# Substitutions in a minibinder against a DUF4143 domain-containing protein

The target was a bacterial DUF4143 domain-containing protein.

Target sequence: MGHGILKALQPHLKPGASWEDFCLAQILSICGNRDAYFWGTHSGAELDLLLSHNGRRLGVEFKFTDRPATTKSMRVVQQDLMLDHLYVVHPGEHTFALDTAITAVTLQQLTAILLATN

Starting binder: MKIIAHPNGTLELIFDDGRRVTIKFEQTGRRPVLLFPATHLEEGREFNAELRAVASSDEELRRRLRKAIEIFRRAGKSDLTDAQADRVIEALVN

In silico complex, binder last:
């Protein structure tokens, strides 16, 4: 029964959802899925991916926009999960700092970072 | 649905259709958190959306979660201790 609901929703797939699935699959192929998690709260704070990689707690958020910005939710995520760094993966072309320990990255740059420390 | 607490600090949700989801419980930060496996991201998002729809305030959500856990415990569908249940509720209400 649950599979039927997911199939019914697939014809209306948002462009961001397909890209997000691709990004997630690429990251998990490098880091493994054993220590990879999603987190969310009743108040609406969410983190798409929490990783333990090379002794660091890393957060990954997928934003289908070429102009990502910090949000209140990101600050909650950093504190509640005690992240060492938060990466905001976007489909644009540039990597840049959003705030202390929050970086907007391309998928290619994030995978390079993860492989270099693997 | 059935809830089983494992010795390693994880919880296992067993749905009536036999699906199993293992949730990690952590207490390393300011408050406890429940972590869903990344391979079940959409299920985790759906779960959070339902929590937001169930109650309009943190106090009401706590009340409903306590009641649900007690009903599950009486039916033999949860083995959470009182302390574990309180931490699960706090992690979900946040």
């Amino acid at each position: 029964m649950g599979h039927g609901i997911l199939k019914a929703l697939q014809p209306h797939l948002k462009p961001g959802a397909s890209w997000e699935d691709f990004c997630l699959a690429q990251i998990l192929s490098i880091c493994g899925n054993r220590d990879a998690y999603f987190w969310g709260t009743h108040s609406g704070a969410e983190l798409d991916l929490l990783l333990s990689h090379n002794g660091r707690r890393l957060g990954v958020e997928f934003k289908f926009t070429d102009r990502p910005a910090t949000t209140k939710s990101m600050r909650v995520v950093q504190q509640d999960l005690m992240l060492d760094h938060l990466y905001v993966v976007h489909p644009g072309e540039h990597t840049f700092a959003l705030d202390t320990a929050i970086t907007a990255v391309t998928l290619q740059q994030l995978t390079a970072i993860l492989l270099a420390t693997n | 649905m059935k809830i089983i607490a494992h010795p390693n600090g994880t919880l296992e949700l067993i749905f009536d259709d036999g699906r199993r989801v293992t949730i990690k419980f952590e207490q390393t930060g300011r408050r406890p958190v429940l972590l869903f496996p990344a391979t079940h991201l959409e299920e985790g998002r759906e779960f959070n959306a339902e929590l937001r729809a169930v109650a309009s305030s943190d106090e009401e959500l706590r009340r409903r979660l306590r009641k649900a856990i007690e009903i599950f415990r009486r039916a033999g569908k949860s083995d959470l201790t009182d302390a574990q249940a309180d931490r699960v509720i706090e992690a979900l209400v946040n």

All structures and changes in binding were computed, and none was measured in the laboratory.

## Step 1: p.Val33Phe, p.Phe36Val

Carrying p.Val33Phe and p.Phe36Val, the predicted complex appeared less stable than the starting design, which remained the running best. Binder Val33 had rested against target Trp39 and Leu81, while binder Phe36, on the same strand, had made side-chain contact and a backbone hydrogen bond with target Phe38. The variant could not be placed reliably, leaving its contacts unknown.

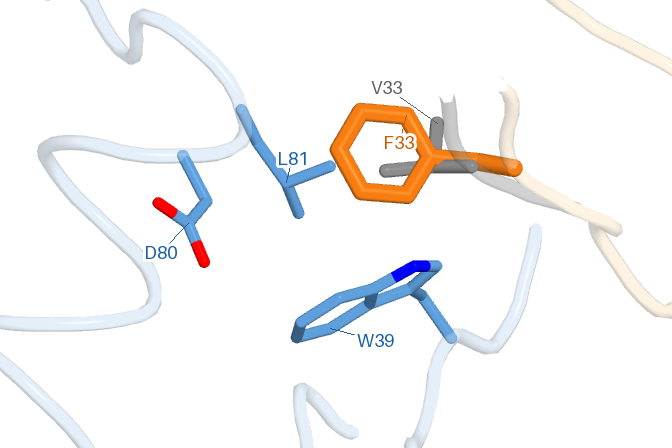
Binder p.Val33Phe near target Trp39, Asp80 and Leu81, with the old side chain gray, the new one orange and target residues blue. Throughout, dashed lines are the polar contacts of just the one model drawn; a bond that most other predictions lack is treated as absent in the text.

## Step 2: p.Val33Ile, p.Leu41Lys, p.Asn94Gln

In this binder, p.Val33Ile, p.Leu41Lys and p.Asn94Gln greatly boosted predicted binding and were carried forward. Ile33 preserved the hydrophobic contacts of valine. Lys41, in the first helix, still touched target Phe38 and added a salt bridge to target Asp48, plausibly because lysine combines a nonpolar stem with a charged tip. The C-terminal Gln94 added a backbone hydrogen bond to target Thr41. Their contributions were not separated.

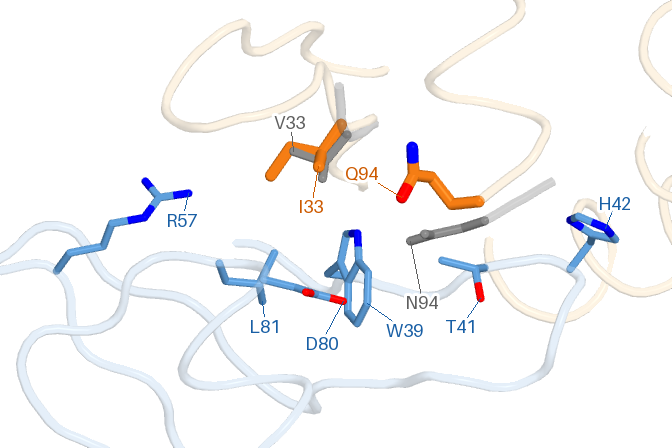
Binder p.Asn94Gln and p.Val33Ile with target Trp39, Thr41, His42 and Leu81.

## Step 3: p.Ile23Val, p.Gly44Ala

The pair p.Ile23Val and p.Gly44Ala improved predicted affinity and was retained. Binder position 23 made no lasting target contact with either residue. In the first helix, Gly44 had only grazed target Phe38, whereas Ala44 sat against it. The added methyl group may have filled a gap and steadied the helix.

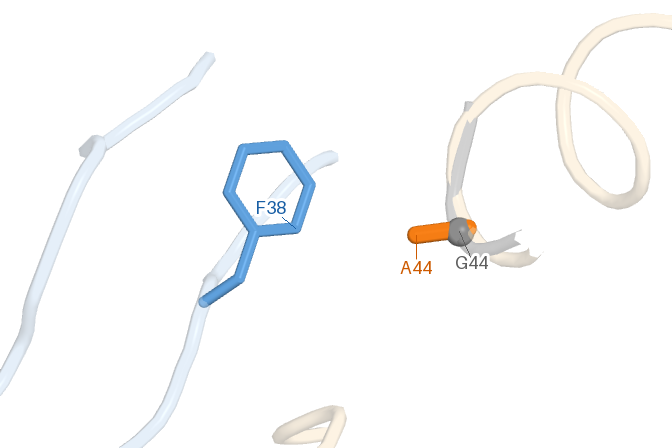
Binder p.Gly44Ala with target Phe38.

## Step 4: p.Lys24Met, p.Lys41Glu, p.Arg45Leu

The predicted effect of p.Lys24Met, p.Lys41Glu and p.Arg45Leu on binding was detrimental, and they were discarded. Binder Met24 still touched target Tyr37. However, the salt bridges from binder Lys41 to target Asp48 and binder Arg45 to target Glu46 disappeared. Glu41 brought negative charge near both acids, probably causing repulsion.

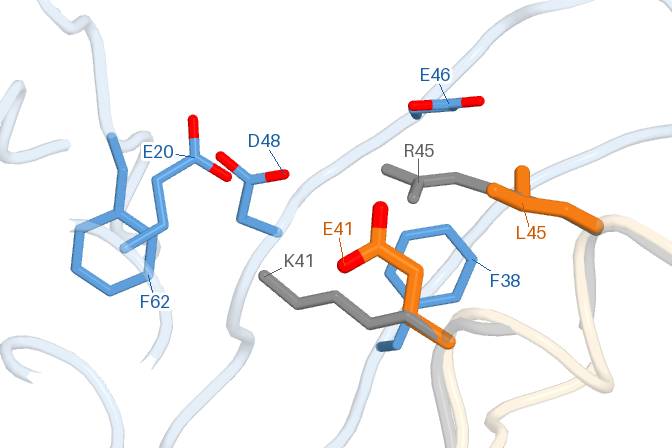
Binder p.Lys41Glu and p.Arg45Leu with target Phe38, Glu46 and Asp48.

## Step 5: p.Thr28Phe, p.Phe36Leu, p.Asn48Gly, p.Val93Leu

With p.Thr28Phe, p.Phe36Leu, p.Asn48Gly and p.Val93Leu, the modelled complex appeared much less stable than the running best, which stood. Binder Thr28 had hydrogen-bonded to target Arg57, and binder Val93 had touched target His42. Binder Asn48 had bonded to the backbone of target Gly40 and His42, a role unavailable without a side chain. No dependable binding geometry emerged, obscuring the cause.

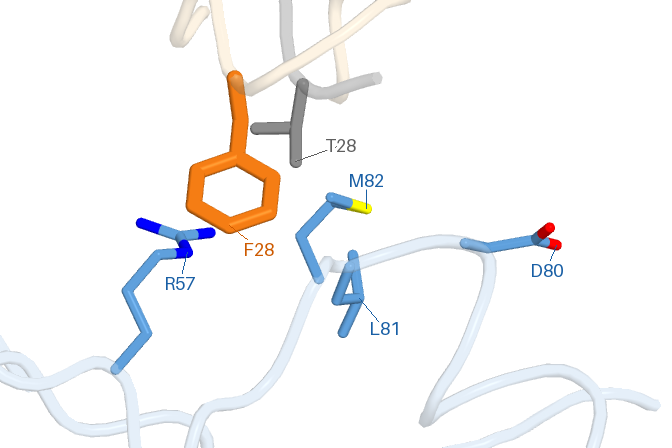
Binder p.Thr28Phe with target Arg57, Asp80, Leu81 and Met82.

## Step 6: p.Phe36Tyr, p.Lys41Leu, p.Asp58Leu

Together, p.Phe36Tyr, p.Lys41Leu and p.Asp58Leu sharply reduced predicted binding and were dropped. Binder Tyr36 kept both interactions with target Phe38. Leu41 forfeited the salt bridge to target Asp48, and Leu58, in the second helix, replaced a hydrogen bond to target His42 with simple contact. Nonpolar contact apparently could not compensate for the lost polar pairings.

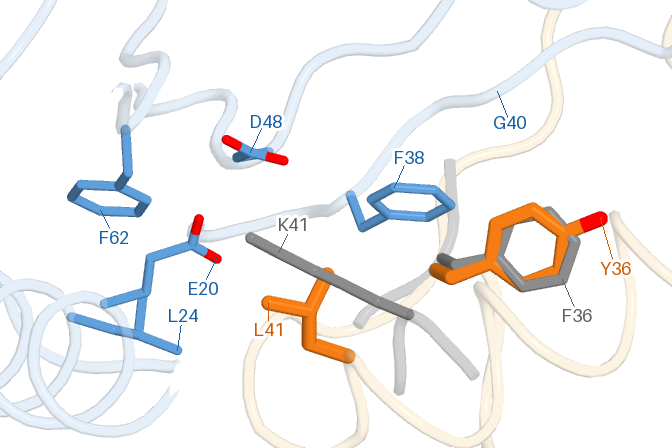
Binder p.Lys41Leu and p.Phe36Tyr with target Leu24, Phe38 and Asp48.

## Step 7: p.Lys41Met, p.Gln94Thr

The pair p.Lys41Met and p.Gln94Thr weakened predicted affinity and was not retained. Binder Met41 reached target Phe38 but offered no charge to target Asp48. Binder Gln94 had made backbone hydrogen bonds with target Thr41, His42 and Ser43, whereas the shorter Thr94 bonded only to the last. Either loss could have contributed.

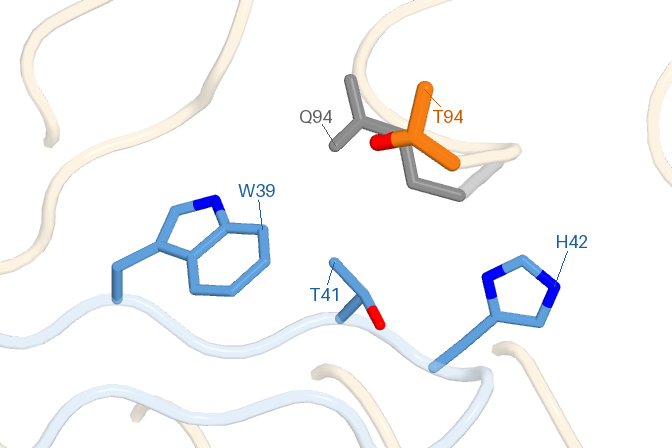
Binder p.Gln94Thr with target Trp39, Thr41 and His42.

## Step 8: p.Lys24Arg, p.Ala38Asn, p.Leu61Lys

The computed effect of p.Lys24Arg, p.Ala38Asn and p.Leu61Lys on binding was unfavorable, and they were discarded. Binder Arg24 stayed against target Tyr37, and binder Asn38, in a loop, additionally reached target Leu49. Binder Lys61, however, lost leucine's contact with target His42. The Lys41 salt bridge and Phe36 ring contact of the binder also vanished, suggesting a shifted interface.

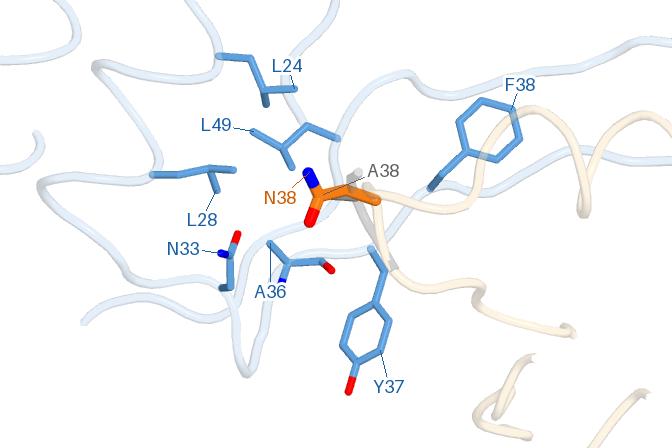
Binder p.Ala38Asn with target Ala36, Tyr37, Phe38 and Leu49.

## Step 9: p.Phe36Ile, p.Pro37Ala, p.Ala38Gln, p.Thr39Ile

Carrying p.Phe36Ile, p.Pro37Ala, p.Ala38Gln and p.Thr39Ile, the predicted complex appeared far less stable than the running best, which was kept. Binder Phe36 and Ala38 had paired their backbones with target Phe38 and Ala36, respectively, while binder Pro37 and Thr39 had only brushed the target. Rewriting this segment may have disrupted the pairing, but the variant's placement was too uncertain to tell.

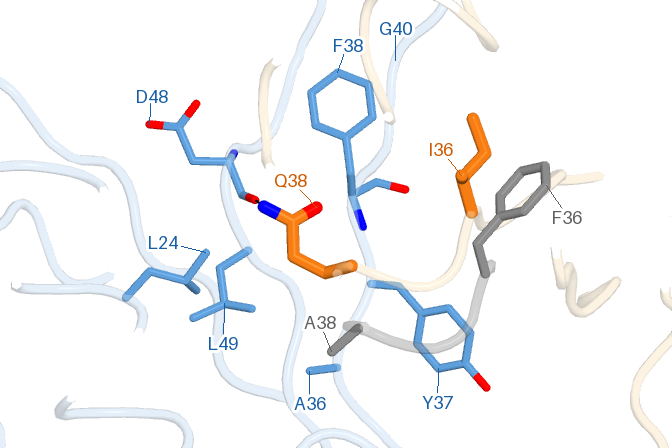
Binder p.Ala38Gln and p.Phe36Ile with target Ala36, Tyr37 and Phe38.

## Step 10: p.Ile33Tyr, p.Phe36Met, p.Pro37Phe, p.Leu51Val

In this binder, p.Ile33Tyr, p.Phe36Met, p.Pro37Phe and p.Leu51Val greatly reduced predicted binding and were dropped. Binder Ile33 had touched target Leu81, and binder Leu51 had touched target His42. As in step 1, an aromatic ring at binder position 33 and loss of Phe36 accompanied an unresolved binding mode, so neither could be singled out.

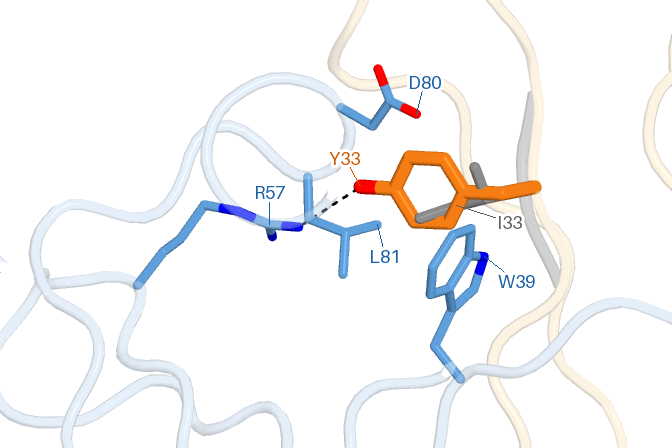
Binder p.Ile33Tyr with target Trp39, Arg57, Asp80 and Leu81.

## Step 11: p.Val23Ile, p.Thr28Ser, p.Lys41Leu, p.Gln94Asn

The set p.Val23Ile, p.Thr28Ser, p.Lys41Leu and p.Gln94Asn markedly weakened predicted affinity and was discarded. Binder Ile23 remained uninvolved, and binder Ser28 bonded to the backbone of target Asp80 instead of to target Arg57. Binder Leu41 left target Phe38 for neighbors including target Leu24 and Phe62, without a salt bridge. Binder Asn94 lost the terminal hydrogen bonds. The binder seemed to have shifted as these polar anchors went.

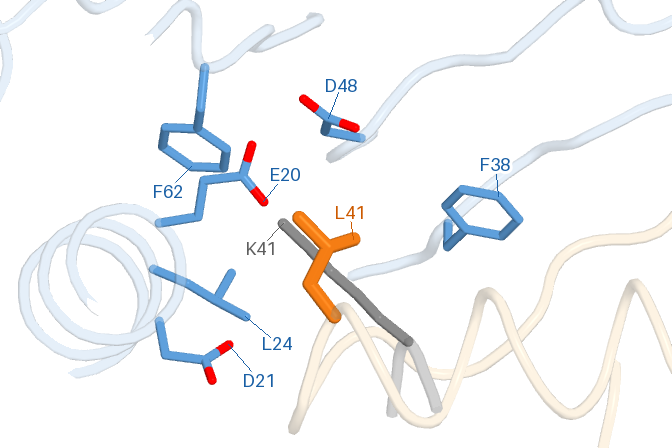
Binder p.Lys41Leu with target Leu24, Phe38, Asp48 and Phe62, the old binder superposed on the new pose.

## Step 12: p.Leu35His, p.Leu51Arg, p.Asp58Glu

The predicted effect of p.Leu35His, p.Leu51Arg and p.Asp58Glu on binding was strongly detrimental, and none was kept. Binder Leu35 had lain against target Tyr37, Trp39 and Leu50, but the more polar His35 reached only Tyr37. Binder Arg51 still touched target His42, whereas binder Glu58 lost the hydrogen bond to it, suggesting that side-chain length mattered at position 58.

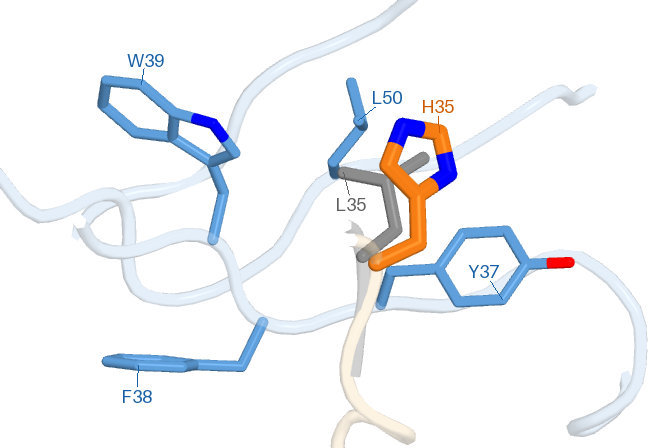
Binder p.Leu35His with target Tyr37, Trp39 and Leu50.

## Step 13: p.Lys2Glu, p.Pro7Ala, p.Arg31Lys, p.Leu92Ile

With p.Lys2Glu, p.Pro7Ala, p.Arg31Lys and p.Leu92Ile, the modelled complex appeared more stable than the running best and replaced it. Binder positions 2 and 7 made no lasting target contact, and position 92 still only grazed target His42. Binder Arg31 had lost its original salt bridge to target Asp80 by this stage, and Lys31 restored it. This was the likeliest contributor, although it was not tested alone.

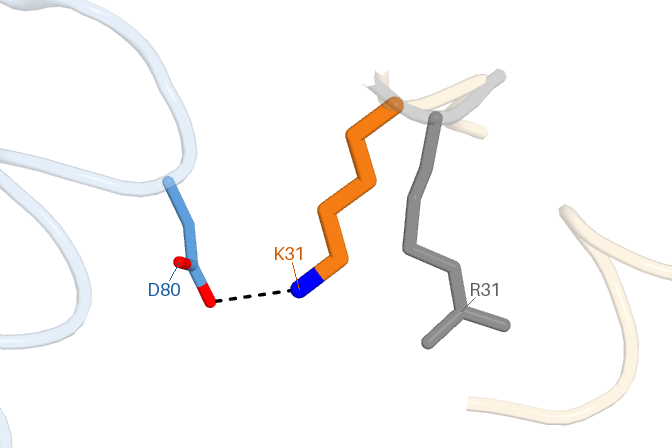
Binder p.Arg31Lys with target Asp80.

## Step 14: p.Leu35Phe, p.Ala38Val, p.Glu42Arg

Together, p.Leu35Phe, p.Ala38Val and p.Glu42Arg reduced predicted binding and were dropped. Binder Val38 gained contacts with target Leu24, Leu28 and Leu49, while binder position 42 stayed disengaged. Binder Phe35 lost contact with target Trp39, and the binder's Lys41 salt bridge broke. The added bulk may have displaced existing interactions.

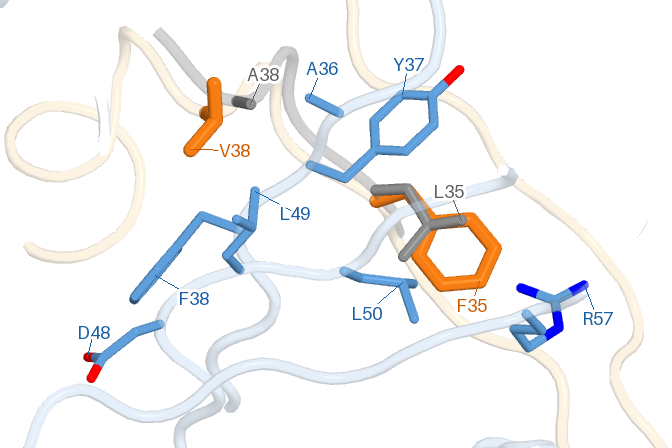
Binder p.Ala38Val and p.Leu35Phe with target Ala36, Tyr37, Leu49 and Leu50.

## Step 15: p.Leu35Ser, p.Phe36Asp

The pair p.Leu35Ser and p.Phe36Asp severely weakened predicted affinity and was discarded. No trustworthy complex was obtained. Small polar and acidic binder side chains were presumably poor replacements for those that had covered target Tyr37, Phe38, Trp39 and Leu50.

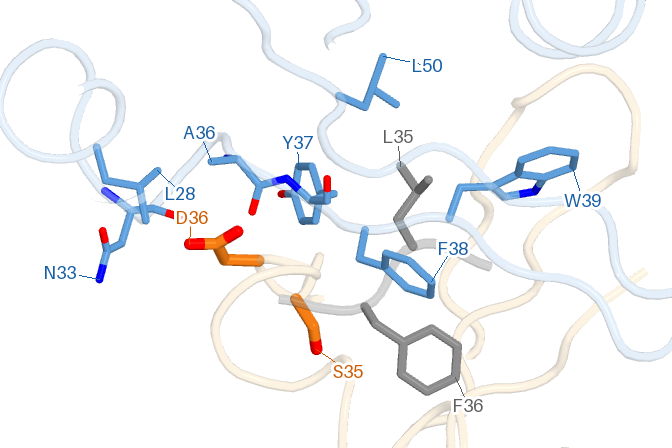
Binder p.Leu35Ser and p.Phe36Asp with target Tyr37, Phe38, Trp39 and Leu50, the variant superposed on the earlier design's pose.

## Step 16: p.Leu51Ala, p.Asp58Leu, p.Gln94Asn

The computed effect of p.Leu51Ala, p.Asp58Leu and p.Gln94Asn on binding was highly unfavorable, and the running best stood. Binder Ala51 and Leu58 both lost hold of target His42, as did the unchanged binder Leu61. Binder Asn94 bonded only to that histidine, releasing target Thr41 and Ser43. The binder's grip on this loop had apparently loosened.

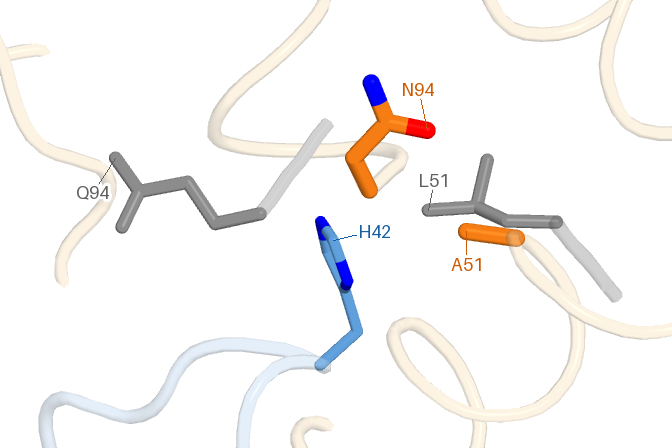
Binder p.Gln94Asn and p.Leu51Ala with target His42, the old binder superposed on the new pose.

## Step 17: p.Thr28Asn, p.Glu42Gln, p.Ile92Lys

Carrying p.Thr28Asn, p.Glu42Gln and p.Ile92Lys, the predicted complex appeared less stable than the running best, which was kept. Binder Thr28 had only brushed target Met82, whereas Asn28 rested on it and bonded to the backbone of target Gln79 and Asp80. Binder Gln42 and Lys92 made no lasting target contact. Binder Asp58, Leu61 and Gln94 all lost interactions with target His42, possibly outweighing those gains.

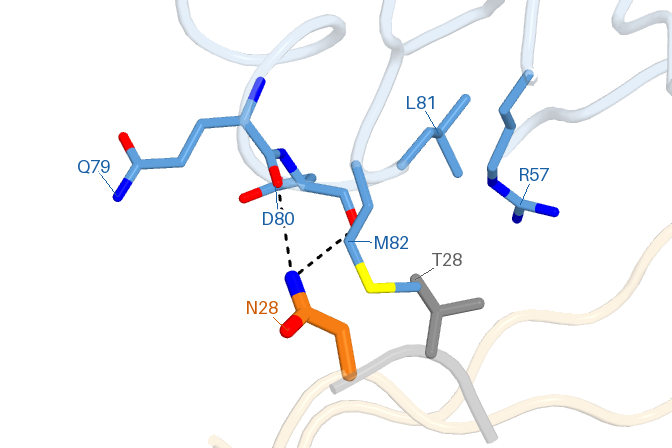
Binder p.Thr28Asn with target Gln79, Asp80 and Met82.

## Final design

The overall best came from step 13 and combined the substitutions of steps 2, 3 and 13. Its interface was modelled with confidence, and it was predicted to bind far better than the starting design.

Final binder: MEIIAHANGTLELIFDDGRRVTVKFEQTGRKPILLFPATHKEEAREFNAELRAVASSDEELRRRLRKAIEIFRRAGKSDLTDAQADRVIEAIVQ

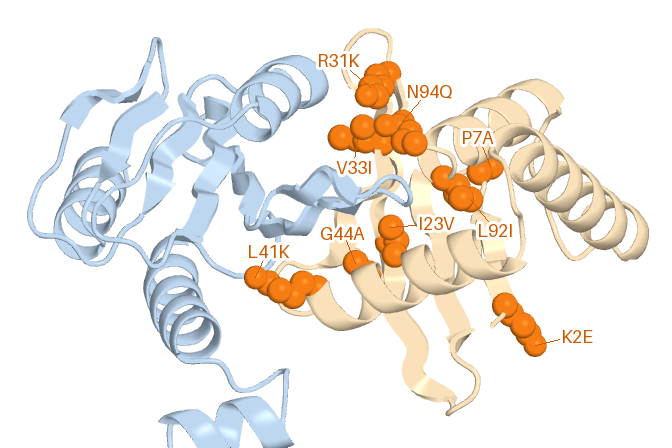
The final complex, with the target pale blue, the binder pale orange and side chains differing from the start as orange spheres.

## Interface preferences

The predictions favored backbone pairing of binder Phe36 and Ala38 with the target's Ala36–Phe38 strand, supported by hydrophobic side chains. Binder Leu35 covered target Tyr37, Trp39 and Leu50, binder Ile33 met target Leu81, and binder Phe36 and the small Ala44 met target Phe38.

Around this core they favored complementary charges: binder Lys41, Arg45, Lys31 and Glu26 paired with target Asp48, Glu46, Asp80 and Arg57, respectively. The target's His42 loop was best held by hydrogen bonds from binder Asn48, Arg52, Asp58 and Gln94, with nonpolar support from binder Leu51 and Leu61.

The predictions disfavored neutral or acidic residues at binder position 41, aromatic rings at 33, shorter side chains at 94, and replacement of binder Leu35, Phe36, Ala38, Leu51 or Asp58. Because substitutions were always made in groups, these preferences were inferred from recurring patterns. New contacts generally did not compensate for losing the salt bridge to target Asp48 or the hold on target His42.